The target was a DUF2188 domain-containing protein from Pseudomonas.

Target sequence: MNTYRIERTSTGWAMFRARNTRPTIEAFTKEELITMAAELLAGKNASIRIKNTNGTFQELRLQTWREESPDREGQIQETRR

Starting nanobody, numbered sequentially along the chain: QVQLVESGGGLVQAGDSLRLSCAASGRTSSRTVMGWFRQALGKEREFVAVIVWSDGSTYYTDSVKGRFTISRDNAKNTVYLQMNSLKPEDTAVYYCARLDLDRYSGGVFRILNIYWGQGTQVTVSS

All structures and binding effects described here were computed, and none was measured.

## I111V in CDR3

The I111V variant was predicted to bind about as strongly as the starting design. Neither could be placed on the target with confidence, so there were no contacts to compare. Trimming a methyl group from this branched side chain made no evident difference, and the starting design remained the incumbent.

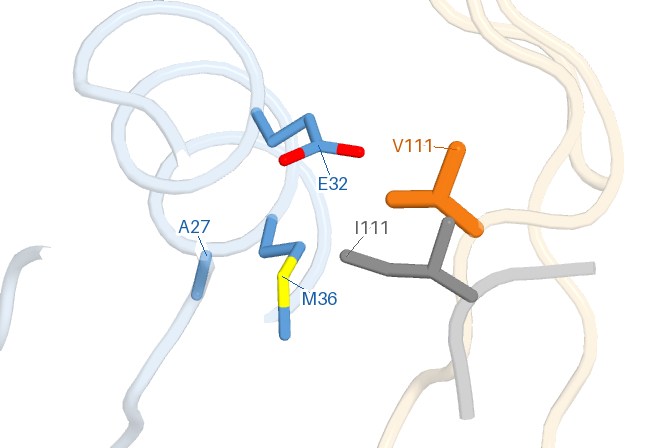
I111V near target Ala27, Glu32 and Met36, with the old side chain gray, the new one orange and target residues blue. Dashes in these pictures mark polar contacts in a single prediction; some don't hold up in repeat predictions, and the text doesn't count them.

## D55L in CDR2

D55L probably made no difference to binding. The incumbent offered no reliable pose for Asp55, whereas the leucine lay against Ala42 in a target loop. That is a reasonable nonpolar pairing, but it brought no overall gain, and the aspartate stayed.

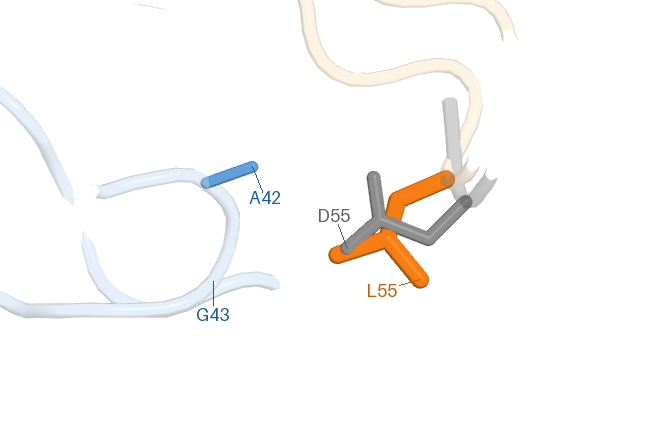
D55L beside target Ala42 and Gly43.

## D55G in CDR2

D55G was computed to be neutral for binding and was not kept. The glycine made no persistent contact with the target. Since aspartate, leucine and no side chain at all fared alike, position 55 seemed to matter little at this stage.

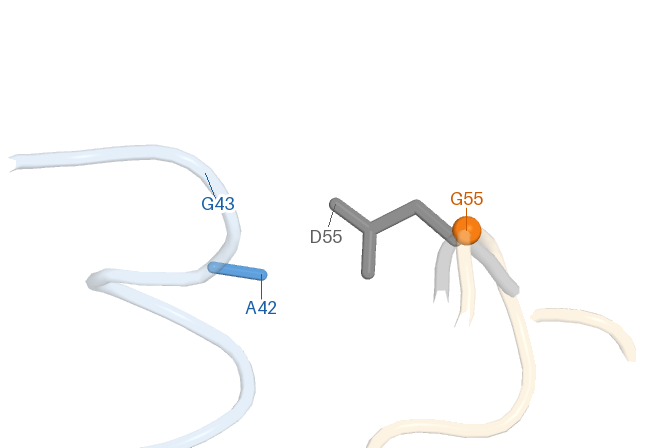
D55G with target Ala42 and Gly43.

## S57N in CDR2

S57N was predicted to make the binder inferior to the incumbent. It exchanged a small hydroxyl for a larger amide, but neither design had a trustworthy pose, so no contact could account for the loss. Ser57 was retained.

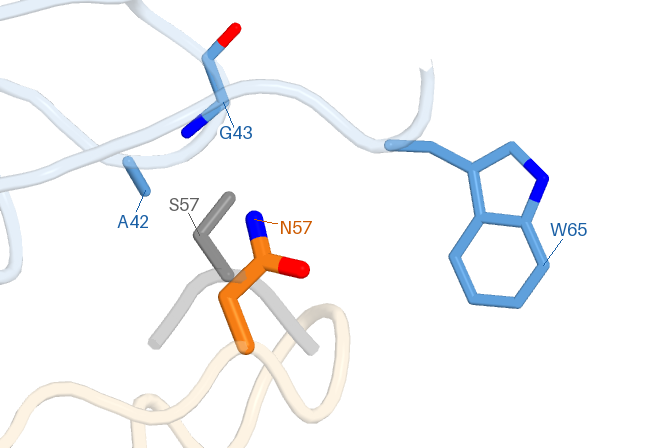
S57N near target Ala42, Gly43 and Trp65.

## T58A in CDR2

The affinity of the T58A variant was estimated to be close to the incumbent's. Where the threonine had no dependable placement, the alanine formed a main-chain hydrogen bond with the backbone of Gln63, on a target strand. Such a bond needs no particular side chain, and the replacement was not adopted.

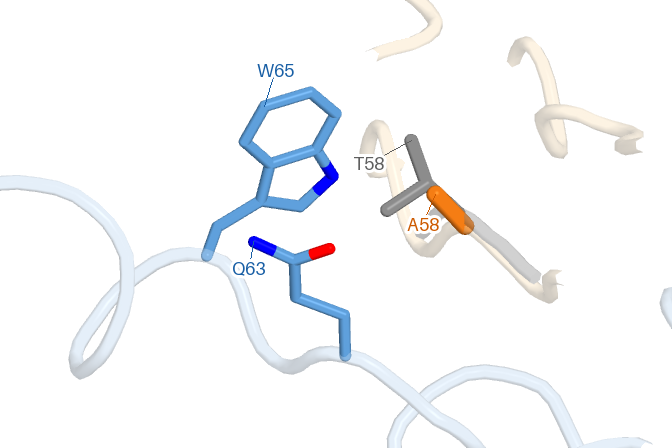
T58A alongside target Gln63 and Trp65.

## I111P in CDR3

Predicted affinity went up with I111P, and this variant became the incumbent. The design could now be placed on the target, yet Pro111 only grazed target Phe28, hardly enough to explain the gain. Proline restricts the backbone, so it may have favored a CDR3 conformation suited to binding, something isoleucine and valine would not enforce.

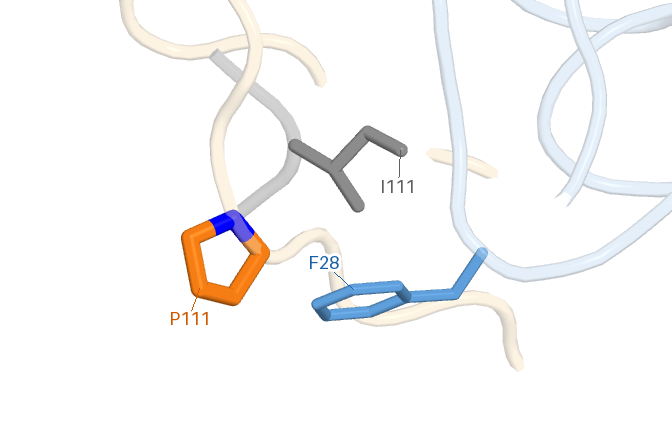
I111P near target Phe28, with the old binder laid onto the new pose.

## R31T in CDR1

The modelled interaction lost strength with R31T, which was dropped. Arg31 had formed a salt bridge with Glu39 on the target's helix, while the short, uncharged threonine held no lasting contact. The binder's Ile114 also came away from target Glu31, so the effect reached into CDR3.

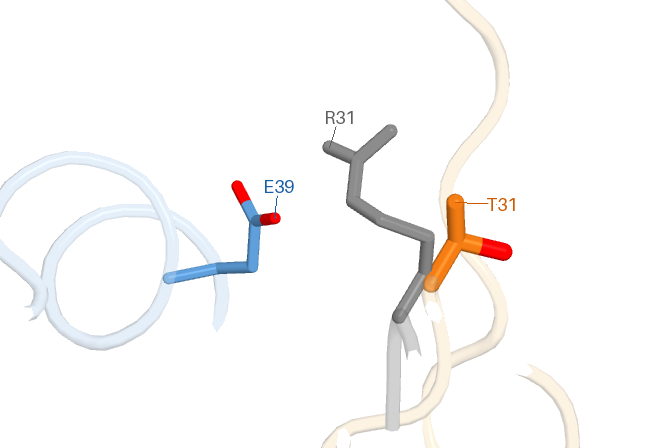
R31T opposite target Glu39.

## R31Y in CDR1

R31Y probably impaired binding, and Arg31 stayed. Tyrosine was long enough to brush target Glu39 but could not reproduce the salt bridge. Reach alone was apparently insufficient, which pointed to the positive charge as the useful feature.

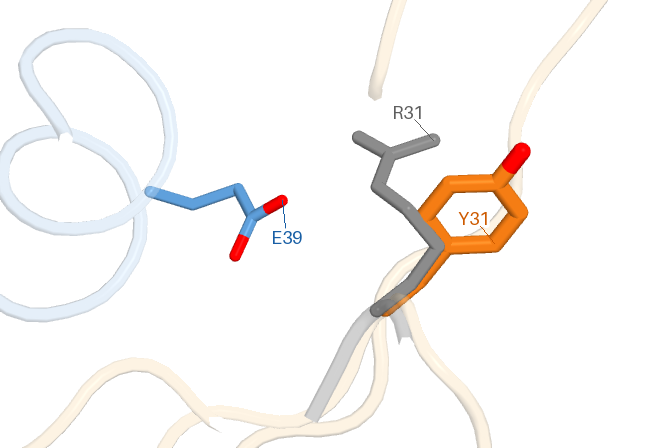
R31Y and target Glu39.

## T58I in CDR2

T58I was predicted to be beneficial and joined I111P in the incumbent. Thr58 had hydrogen-bonded to the backbone of target Gln63 through both its main chain and its side chain. Ile58 made only light contact with target Leu62 and Gln63, so the contacts did not explain the improvement. Isoleucine keeps threonine's strand-friendly branching and adds nonpolar surface, which may have suited the edge of the target's strand.

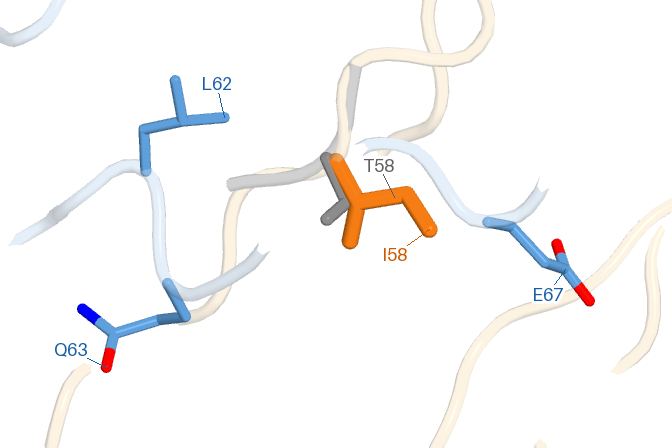
T58I beside target Leu62, Gln63 and Glu67.

## V33R in CDR1

V33R left the binder far inferior to the incumbent in the predictions and was discarded. Val33 had rested against Thr35 and Glu39 on the target helix, and with arginine there the design no longer had a reliable pose. The nearby glutamate might seem to invite a positive charge, but presumably this close-fitting site had no room for so long a side chain.

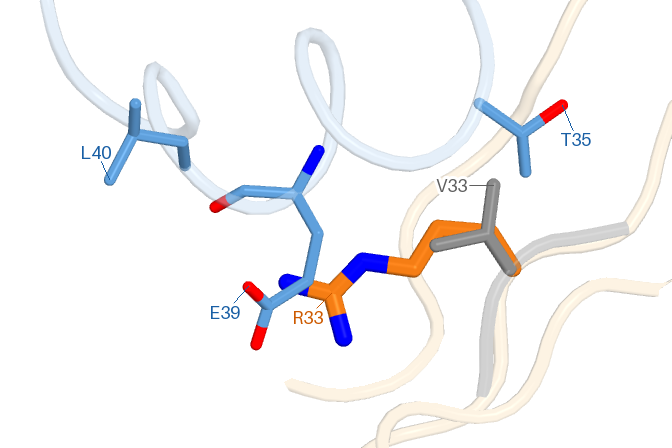
V33R with target Thr35, Glu39 and Leu40, the variant laid onto the earlier design's pose.

## R31I in CDR1

The R31I variant's affinity was estimated to be lower than the incumbent's, so arginine was kept. Arg31 had both lain against target Glu39 and paired with its charge, whereas isoleucine made no sustained contact. New packing by binder Thr32 on target Glu39 and binder Phe37 on target Thr35 did not compensate. Threonine, tyrosine and isoleucine had all given up the salt bridge, the likely common cause of their losses.

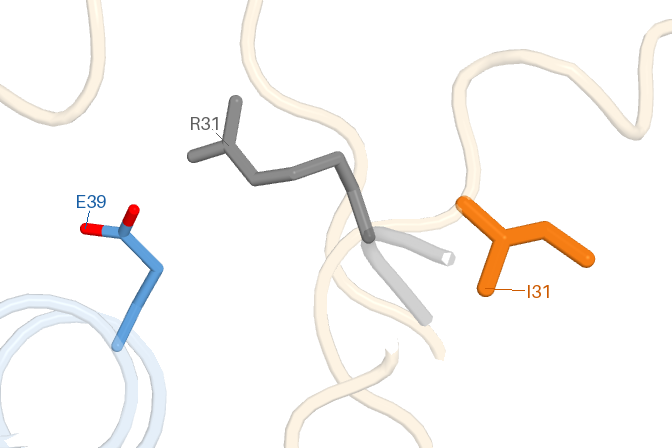
R31I opposite target Glu39.

## P111I in CDR3

Computed affinity fell sharply with P111I, which restored the original residue, and the proline was retained. Pro111 had no stable target contact in the incumbent. Isoleucine packed against target Glu32 and Met36, and binder Phe109 gained contact with target Glu39 and Leu40. A large loss despite the added contacts supported the inference that proline worked by shaping the loop.

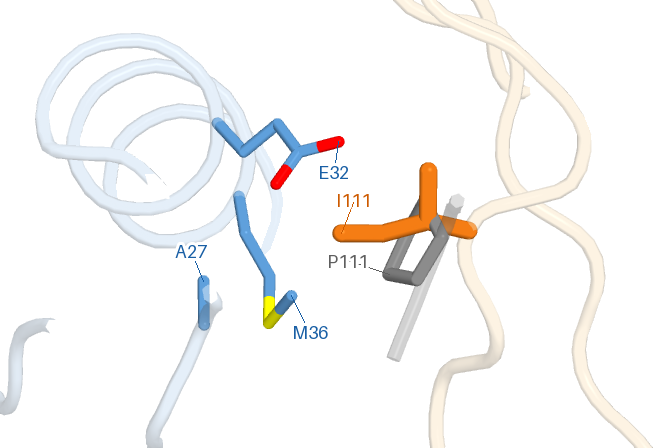
P111I near target Ala27, Glu32 and Met36.

## S57N in CDR2, with T58I/I111P

On this background, the S57N variant was predicted to lose a great deal of strength, and it was again set aside. Ser57 had nestled against target Ala42 and hydrogen-bonded to the backbone of Gly43. Asparagine lost that bond and only skimmed target Ala42, Gly43 and Thr64. The amide was probably too bulky to approach the loop as closely as a hydroxyl could.

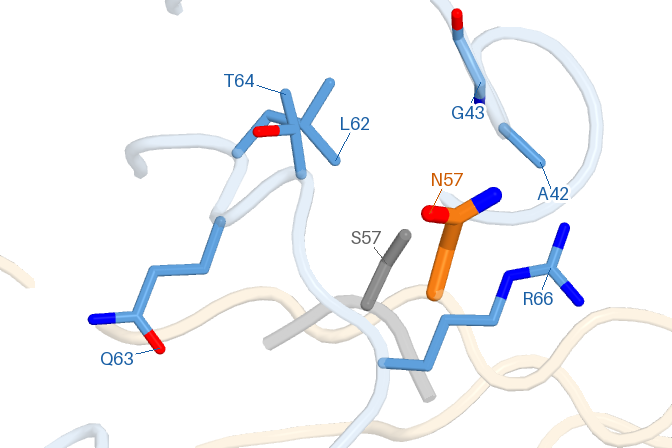
S57N among target Ala42, Gly43, Leu62, Gln63, Thr64 and Arg66.

## L112N in CDR3

L112N probably left binding unchanged and was not carried forward. Leu112 had packed against target Phe28, while asparagine made only glancing contact with target Glu32. Elsewhere, binder Arg45 gained a salt bridge with target Glu31. Either that offset the lost packing, or the leucine had contributed little.

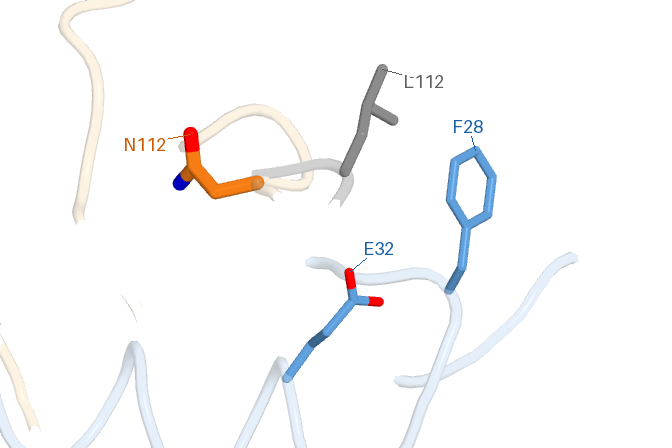
L112N with target Phe28 and Glu32.

## Y59M in CDR2

Y59M was computed to be highly beneficial, and the incumbent became T58I/Y59M/I111P. Tyr59 had packed on target Ala38 and Leu62 and hydrogen-bonded to the backbone of Leu41. Methionine gave up that bond but kept the packing and extended it to target Leu60 and Arg61. Its flexible, nonpolar chain probably fitted between helix and strand better than a rigid ring.

Binder Thr61 also gained a hydrogen bond to the backbone of target Glu59, suggesting a closer fit along the strand. The salt bridge from binder Arg45 to target Glu31 appeared too, although it had accompanied L112N without a net gain.

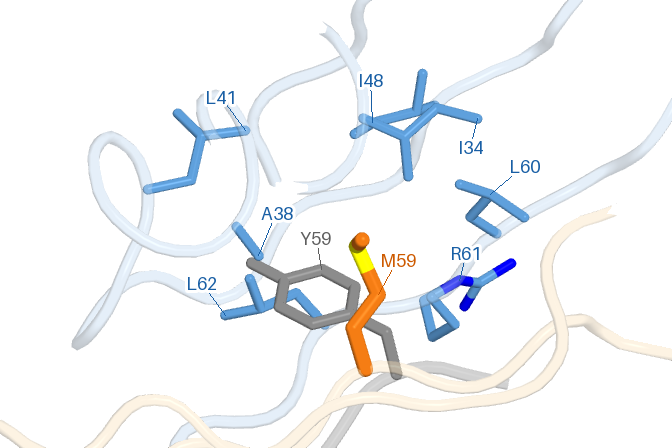
Y59M among target Ile34, Ala38, Leu41, Ile48, Leu60, Arg61 and Leu62.

## R27L in CDR1

R27L was predicted to make a poorer binder than the incumbent and was not kept. Neither side chain held a steady target contact, but the pose shifted. Binder Val33 left target Glu39, binder Phe37 moved from target Ile34 to Thr35, and binder Asp55 lost its hydrogen bond to the target's Gly43 backbone. Arg27 may have acted indirectly, through CDR1 conformation or overall charge.

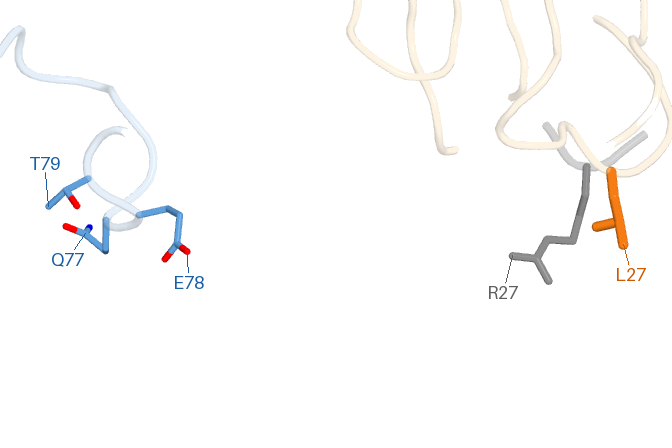
R27L with target Gln77, Glu78 and Thr79.

## L112M in CDR3

The estimated affinity of the L112M variant was near the incumbent's, so leucine stayed. In this incumbent Leu112 packed on target Glu32 and Met36, whereas methionine only brushed Glu32, and framework Glu44 gained contact with target Thr53. As with asparagine, reduced packing here carried no evident net cost.

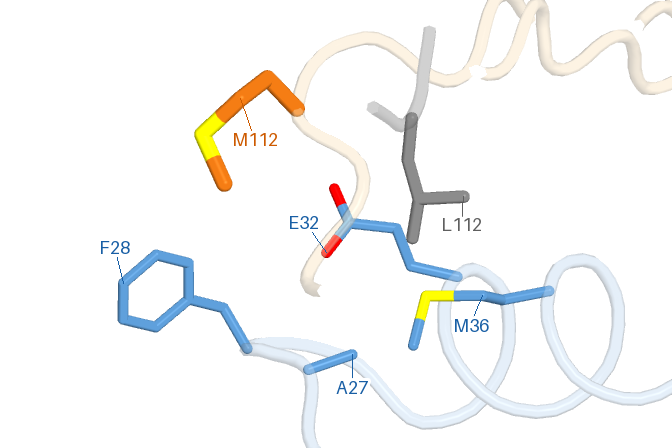
L112M near target Ala27, Phe28, Glu32 and Met36.

## What the predictions favored

The best design was T58I/Y59M/I111P, with a confidently modelled interface and far better predicted binding than the start.

Final sequence: QVQLVESGGGLVQAGDSLRLSCAASGRTSSRTVMGWFRQALGKEREFVAVIVWSDGSIMYTDSVKGRFTISRDNAKNTVYLQMNSLKPEDTAVYYCARLDLDRYSGGVFRPLNIYWGQGTQVTVSS

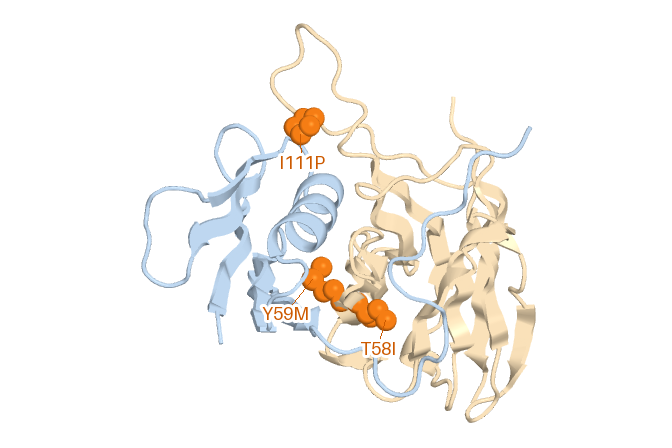
The final complex, with the target pale blue, the binder pale orange and side chains that differ from the start as orange spheres.

In the model, the binder covered the target's helix and the adjacent strand. Binder residues 58, 60 and 62 paired their backbones with target Gln63, Arg61 and Glu59, and Ile58, now showing that main-chain bond, also packed on target Arg66. Binder Val52, Leu99, Leu101 and Ile114 lay along the helix. The framework took part as well: Phe37, Phe47 and Trp116 supplied aromatic packing, while Glu44 and Arg45 formed salt bridges with target Lys30 and Glu31. Apart from Ile58, these positions were not varied, so their individual importance remained untested.

The predictions favored a flexible nonpolar side chain at binder position 59, against target Ala38, Leu60 and Leu62, with isoleucine next to it at 58. They favored arginine at 31 to pair with target Glu39, a compact valine at 33 against the helix, and a small serine at 57 to reach the target's Gly43 backbone. Proline was preferred at 111, apparently for loop shape. Position 112 was tolerant, as was 55 on the starting background.

The changes to avoid, by the same predictions, were added bulk at 33 or 57, loss of the charge at 31, and replacement of Pro111 or Arg27, even though neither of those residues held a steady contact with the target.